An antibody Fv against a TusA family sulfurtransferase

A tyrosine flanked by two acidic residues marks the site considered here, a loop and adjoining strand of the sulfurtransferase TusA family protein from Maribrevibacterium harenarium.

Target sequence: MVMLQTELEYDLLVDAREDRCPMPLLKAKLALAKCQPGQIICLMATDEGSLQDVPRYLDMVSHRLLEQAMVEDCCYFLIEKGVA

Starting Fv: VH: DVQLQESGPSLVKPSQTLSLTCSVTGDSVTSKGWSWIRKFPGNRLEYMGYVFKSGRTKYNPSLKSRISITRDTSKNQYYLDLNSVTTEDTATYYCANYQGQYWGQGTLVTVSA VL: DIVLTQSPATLSVTPGNSVSLSCRASQSVDDALHWYQQKSHESPRLLIKAASTRDSGIPSRFSGSGSGTDFTLSINSVETEDFGMYFCQQYQMVPFTFGGGTKLEIK

Computed backbone of the complex, before any changes:
Amino acid sequence: MVMLQTELEYDLLVDAREDRCPMPLLKAKLALAKCQPGQIICLMATDEGSLQDVPRYLDMVSHRLLEQAMVEDCCYFLIEKGVA
Amino acid sequence: DVQLQESGPSLVKPSQTLSLTCSVTGDSVTSKGWSWIRKFPGNRLEYMGYVFKSGRTKYNPSLKSRISITRDTSKNQYYLDLNSVTTEDTATYYCANYQGQYWGQGTLVTVSA
Amino acid sequence: DIVLTQSPATLSVTPGNSVSLSCRASQSVDDALHWYQQKSHESPRLLIKAASTRDSGIPSRFSGSGSGTDFTLSINSVETEDFGMYFCQQYQMVPFTFGGGTKLEIK
């Protein structure tokens, strides 16, 4: 439901629901670059490739995946900006 | 069905703390996120802050350190404390769930000497 | 903060006619925009979620459209119970903000 993303703790919502790989991850990277450590983005993506790419990327960087959920074909990723 | 009800003083003096209570029925206060919103004279609405299901809070920077939102799971309530009020804090105060589906009836709080 | 500008400030309409209310954002909010109705002496009522999705129980004469910076609430065949204030609200970025409102009144 659209309403679930408004219940999530975030500072900035990043809508990539109409994008295909690699654009959802690129949008998330750009948003995180603008954040201060501790700020949280909520990434919305529908592309199946992004279900794999986003967690894989986060394993390689200092940012933290706080939560991942699937609602009605949309995946939500809560990502906390880490310290460099 | 979820219902929200604000309670607290209708008159507060400048420099005091405005304290309001939102009583929640029909759901647990820990099952949803909740917010405080106020409507100034002239119909301007302002989100004051929120408490998430986790218990963490996030406040409008315009209120800086004056605001505190807390909750009490045993009473099924959540609270607003606004410190150091001025006449510019005169408004109708609403409690609402974070999504904006359920609202209290609103309570007018006047700040005057 | 993201500023939402609603126009017109007041819109007079005869029941049965259709109207459109505008909400314009100072920067893109994608589709993260809600519409609320507030009648006199009542609390706000959520009408439209995510720019275009009606909330449960909202009559089909209400519809929302737009994305990015320009949004429209349309009311087809206005009924007497529709008169009151209408607010848009963005949830793209904290702090969430409201528009200044449009008053819908009987002509």
């Amino acid at each position: 439901m659209v309403m679930l993303q408004t219940e999530l703790e975030y500072d900035l919502l990043v809508d990539a629901r109409e994008d295909r790989c690699p654009m959802p991850l690129l949008k998330a990277k750009l948003a995180l670059a603008k954040c201060q450590p501790g700020q949280i983005i909520c990434l919305m993506a529908t592309d199946e490739g992004s279900l794999q790419d986003v967690p894989r990327y986060l394993d390689m960087v200092s940012h933290r995946l706080l939560e991942q959920a699937m609602v009605e074909d949309c995946c939500y990723f809560l990502i906390e900006k880490g310290v460099a | 069905d979820v219902q929200l009800q604000e309670s607290g003083p209708s008159l507060v003096k400048p420099s005091q703390t405005l304290s309001l209570t939102c009583s929640v029925t029909g759901d647990s206060v820990t099952s949803k996120g909740w917010s405080w919103i106020r409507k100034f004279p002239g119909n301007r609405l302002e989100y004051m802050g929120y408490v998430f299901k986790s218990g963490r809070t996030k406040y409008n920077p315009s209120l800086k350190s004056r605001i505190s939102i807390t909750r009490d799971t045993s009473k099924n309530q959540y609270y607003l404390d606004l410190n150091s009020v001025t006449t510019e804090d005169t408004a109708t105060y609403y409690c609402a769930n974070y999504q904006g589906q359920y609202w209290g009836q609103g309570t007018l709080v006047t700040v005057s000497a | 903060d993201i500023v939402l500008t609603q126009s017109p400030a007041t819109l007079s309409v005869t029941p049965g006619n259709s109207v459109s209310l505008s909400c314009r954002a100072s920067q893109s909010v994608d589709d993260a925009l809600h519409w609320y109705q507030q009648k006199s002496h009542e609390s706000p009522r959520l009408l439209i979620k995510a720019a275009s999705t009606r909330d449960s129980g909202i009559p089909s004469r209400f519809s929302g459209s737009g994305s990015g910076t320009d949004f429209t609430l349309s009311i087809n065949s206005v009924e007497t119970e529709d008169f009151g204030m209408y607010f848009c609200q963005q949830y793209q970025m904290v702090p969430f903000t409201f528009g200044g409102g449009t008053k819908l009144e009987i002509k």

All structures and binding effects described here are computed rather than measured. Numbering is sequential along each chain and follows no antibody scheme. Binder residues are labelled VH or VL, and unlabelled residues belong to the target. Each mutant is compared with the parent, the best design so far.

1. VL A50V enlarges a CDR-L2 alanine that has no lasting contact with the target. The edit is predicted to be harmless, and the parent stays. Valine makes no stable contact either, which probably explains the indifference.

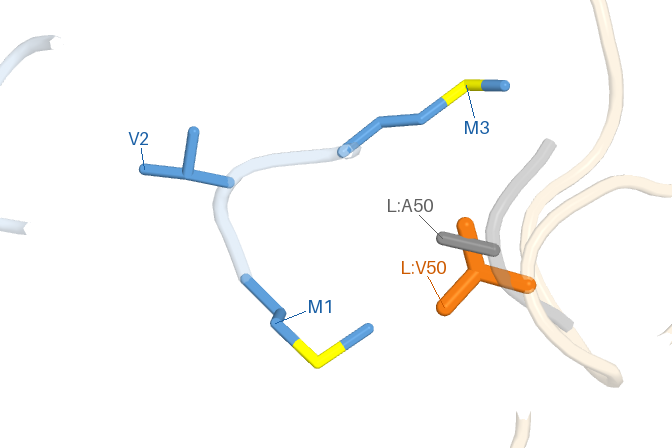
VL A50V near target Met1, Val2 and Met3, with the old side chain gray, the new one orange and target residues blue. Dashes in these pictures mark polar contacts in a single prediction; the text follows the consensus of the predictions, so the two can differ.

2. VL Y91K replaces a CDR-L3 tyrosine that rests against Leu13 and hydrogen bonds through its backbone to Tyr10. Predicted stability is essentially unchanged, and the edit is not kept. Lysine retains the backbone bond but loses Leu13. The pose shifts and VH Tyr98 gains a hydrogen bond to the Leu8 backbone, possibly in compensation.

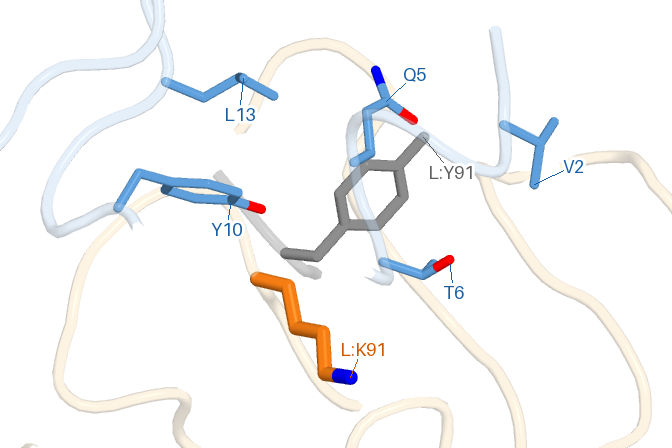
VL Y91K with target Thr6, Tyr10 and Leu13.

3. VH F52H alters a CDR-H2 phenylalanine that lies against Glu9. This is predicted to destabilize the complex. Histidine still touches Glu9 and adds a hydrogen bond to the Glu7 backbone, but VL Tyr91 loses Leu13. The new bond may not repay the cost of removing water from a more polar ring.

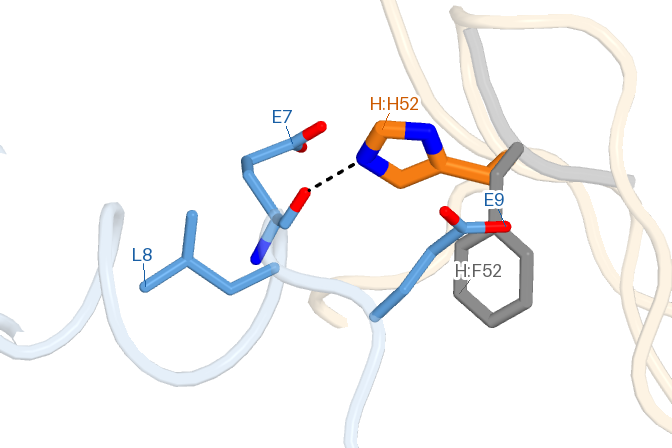
VH F52H with target Glu7, Leu8 and Glu9.

4. VL V94Y changes a CDR-L3 valine that packs against Asp11 and shares a backbone hydrogen bond with it. The edit is predicted to be harmful. The bond survives and VH Tyr98 gains one to the Leu8 backbone, but packing is lost here and between VH Arg56 and Glu9. A bulky, rigid ring may fit this position poorly.

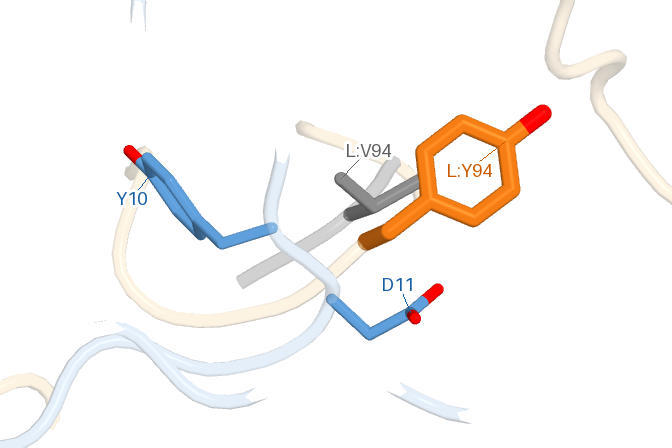
VL V94Y with target Tyr10 and Asp11.

5. VL F96D puts aspartate in place of the CDR-L3 phenylalanine that contacts Tyr10. It is predicted to destabilize the complex severely. The mutant cannot be placed reliably on the target, so its contacts are unknown. Plausibly, it both removes an aromatic partner for Tyr10 and brings negative charge to an acidic loop.

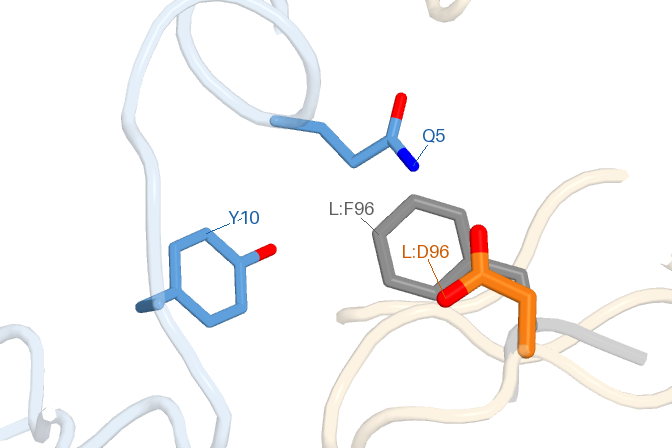
VL F96D with target Gln5 and Tyr10.

6. VH R56T + VL M93Y changes a CDR-H2 arginine that packs and forms a salt bridge with Glu9, and a CDR-L3 methionine that touches Leu12. Together the edits are predicted to be harmful. Threonine hydrogen bonds to Glu9 and tyrosine keeps the Leu12 contact; the penalty cannot be assigned to either alone.

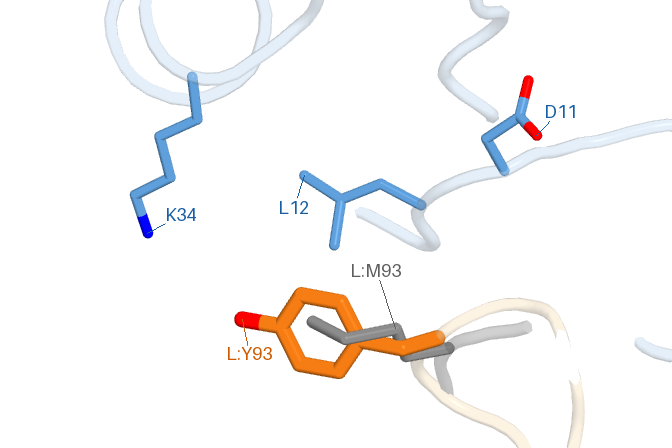
VL M93Y with target Asp11, Leu12 and Lys34.

7. VH Q99Y replaces a CDR-H3 glutamine that touches and hydrogen bonds to Glu7. The predicted effect is neutral, leaving the parent in place. Tyrosine lies against Leu4 and Glu7, and VL Lys49 also reaches Leu4, so added packing may offset the lost bond.

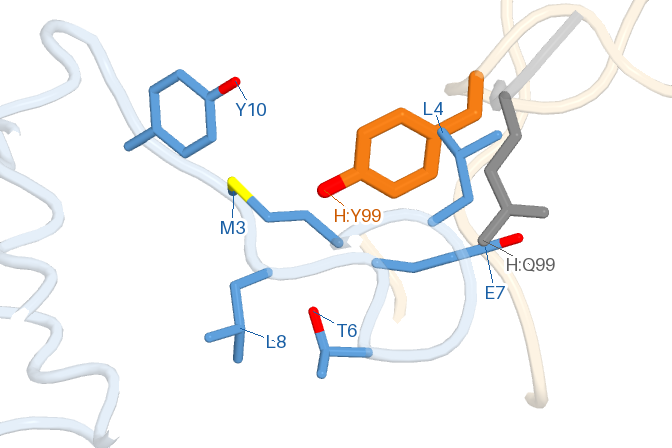
VH Q99Y with target Leu4, Thr6, Glu7 and Tyr10.

8. VL Y91M exchanges the tyrosine that contacts Leu13 and bonds through its backbone to Tyr10. The complex is predicted to be destabilized. Methionine keeps the bond and touches Thr6 instead of Leu13, while VH Tyr98 bonds to the Leu8 backbone and VH Arg56 loses its packing against Glu9. Lysine also gives up Leu13, without penalty, so that loss alone is no explanation.

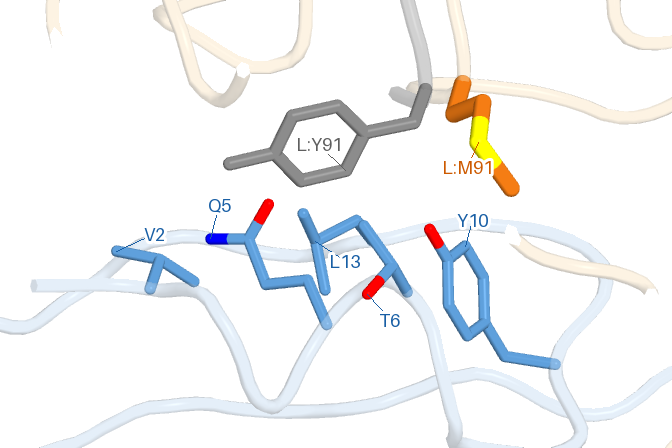
VL Y91M with target Thr6, Tyr10 and Leu13.

9. VH K58R swaps the CDR-H2 lysine that forms a salt bridge with Asp11 for arginine. The edit is predicted to stabilize the complex, and this mutant becomes the parent. The bridge persists, while VL Gln92 gains contact with Leu12 and loses its side-chain bond to the Leu13 backbone. Arginine's broad guanidinium group may pair better with the carboxylate.

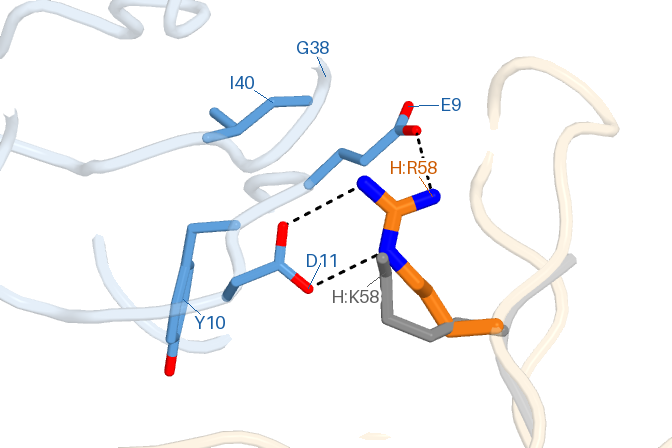
VH K58R with target Asp11, Gly38 and Ile40.

10. VL Q92H alters a CDR-L3 glutamine that touches Leu12 and pairs backbone to backbone with Leu13. Histidine is predicted to be harmless but is not adopted. Both contacts remain, consistent with a main-chain bond that does not require glutamine.

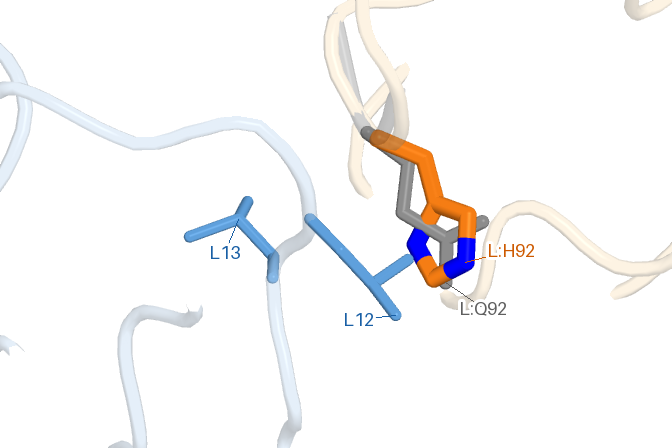
VL Q92H with target Leu12 and Leu13.

11. VL Q92E turns the same glutamine, with its Leu12 contact and Leu13 bond, into an acid. This edit is predicted to be harmful. The backbone bond holds, and packing moves from Leu12 to Leu13. Since the shape hardly changes, the likelier cause is negative charge beside a stretch bearing Asp11 and Asp15.

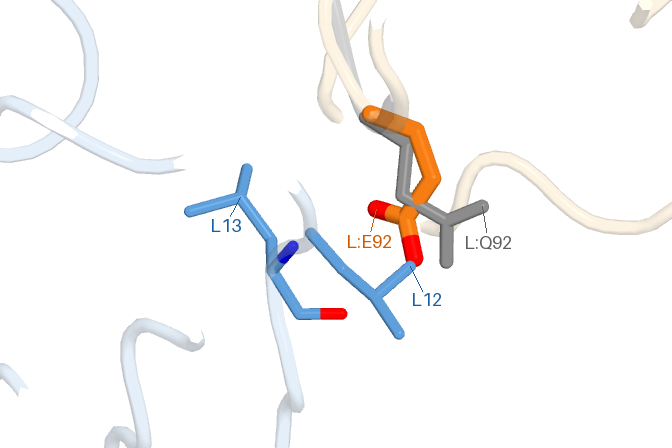
VL Q92E with target Leu12 and Leu13.

12. VL V94K replaces the valine that packs and pairs its backbone with Asp11. Little change in stability is predicted, and the parent stands. Lysine keeps the pairing and trades the packing for a hydrogen bond to the Tyr10 backbone. VH Gln99 and VH Gln101 reach Met3, and VL Gln92 exchanges Leu12 contact for another bond to Leu13. A flexible cation may suit this acidic neighbourhood better than tyrosine does.

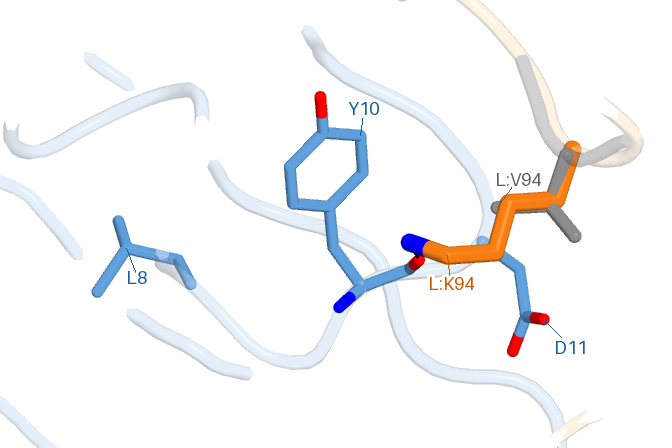
VL V94K with target Leu8, Tyr10 and Asp11.

13. VL F96Y adds a hydroxyl to the ring that meets Tyr10. The addition is predicted to be harmless and is not carried forward. Tyrosine preserves the packing and hydrogen bonds to Tyr10, suggesting that the ring matters most and the bond merely replaces one to water.

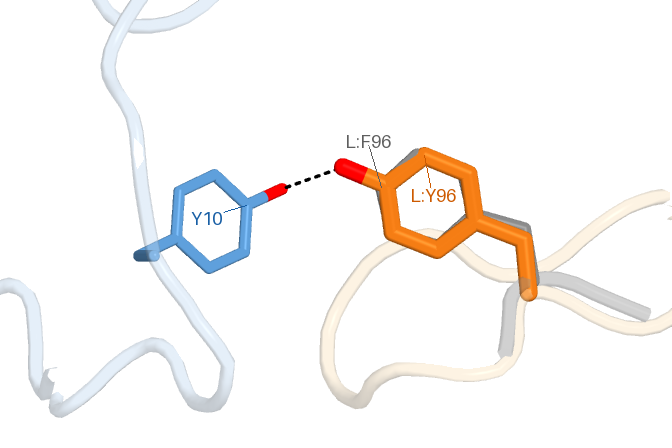
VL F96Y with target Tyr10.

14. VH R56D reverses the charge of the arginine that forms a salt bridge with Glu9. It is predicted to stabilize the complex greatly and joins VH K58R in the parent. Aspartate has no persistent target contact itself. Elsewhere, the VH Gly33 backbone bonds to Glu9, VH Lys53 bonds to the Glu7 backbone and VH Tyr98 packs against Glu9, while VL Gln92 loses Leu12. The benefit seems indirect: Glu9, released by the arginine, may settle more favourably among the VH loops.

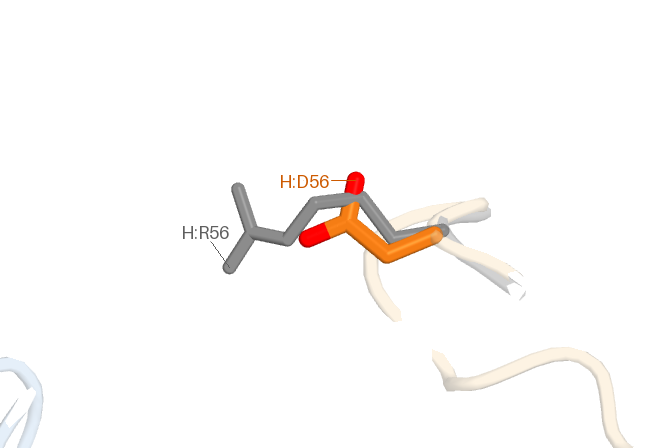
VH R56D, with the old binder laid onto the new pose and no target residue close enough to draw.

15. VH R58A + VL Q92A truncates two side chains. The arginine packs and forms a salt bridge with Asp11 and bonds to the Gly38 backbone; the glutamine packs and pairs its backbone with Leu13. The combination is predicted to be very harmful. No dependable pose emerges, and although losing the arginine's interactions is a plausible cause, the two effects cannot be separated.

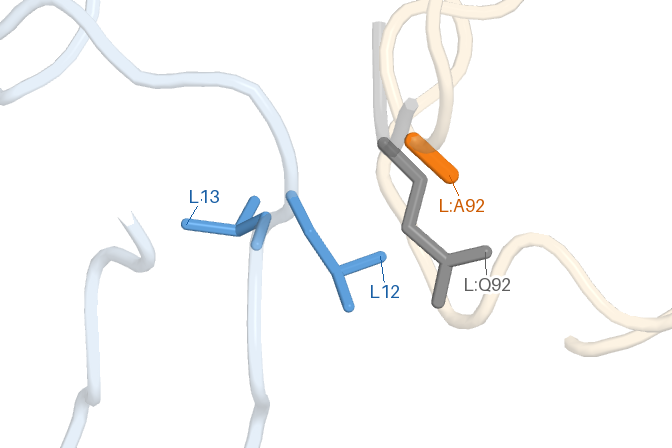
VL Q92A with target Leu12 and Leu13, the mutant laid onto the parent's pose.

16. VH K53R + VH Y98F changes two residues lying against Glu9. The CDR-H2 lysine also bonds to the Glu7 backbone and, through its own backbone, to Glu9; the CDR-H3 tyrosine bonds to the Tyr10 backbone. The pair is predicted to be helpful and is kept. Arginine retains the Glu7 bond and forms salt bridges with Glu9 and Glu67, while phenylalanine packs against Glu9 and Tyr10. VH Gln99 gains a bond to Tyr10, and VL Gln92 regains Leu12. Charge pairing, aromatic packing or both may be responsible.

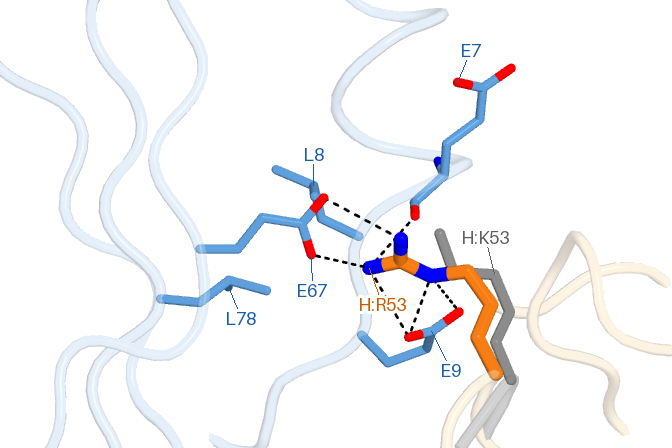
VH K53R with target Glu7, Glu9, Glu67 and Leu78.

The best design is this last mutant, K53R + R56D + K58R + Y98F, all in VH. It is predicted to form a far more stable complex than the starting Fv, with a confidently modelled interface.

Final Fv: VH: DVQLQESGPSLVKPSQTLSLTCSVTGDSVTSKGWSWIRKFPGNRLEYMGYVFRSGDTRYNPSLKSRISITRDTSKNQYYLDLNSVTTEDTATYYCANFQGQYWGQGTLVTVSA VL: DIVLTQSPATLSVTPGNSVSLSCRASQSVDDALHWYQQKSHESPRLLIKAASTRDSGIPSRFSGSGSGTDFTLSINSVETEDFGMYFCQQYQMVPFTFGGGTKLEIK

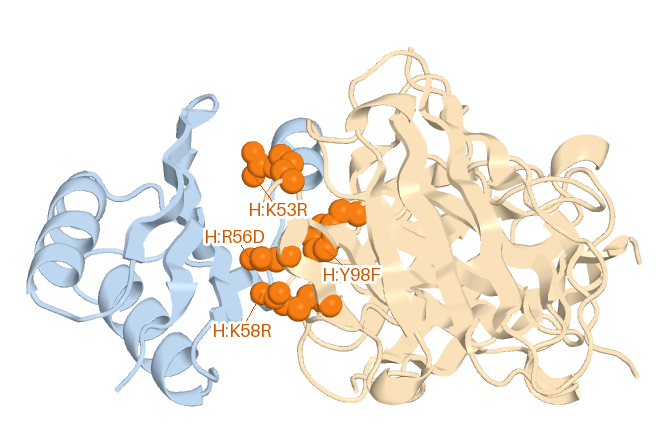
The final complex, with the target pale blue, the binder pale orange and side chains that differ from the start as orange spheres.

The predictions favour a binder that surrounds Glu9, Tyr10 and Asp11 with well-placed cations and aromatic rings. Asp11 is best served by VH Arg58. Glu9 is met by VH Phe52, preferred to histidine, and by VH Arg53 and VH Phe98, which are supported only as a pair. Tyr10 favours phenylalanine or tyrosine at VL 96. Backbone hydrogen bonds from VL 91, 92 and 94 hold the stretch from Tyr10 to Leu13; the original tyrosine, glutamine and valine suffice there, and lysine, histidine and lysine, respectively, are tolerated.

The predictions disfavour acids at VL 92 and 96, methionine at VL 91, tyrosine at VL 94, and trimming VH 58 and VL 92 together. Positive charge does not suit every position facing this acidic site: at VH 56, an aspartate with no lasting target contact is strongly preferred to a salt-bridging arginine.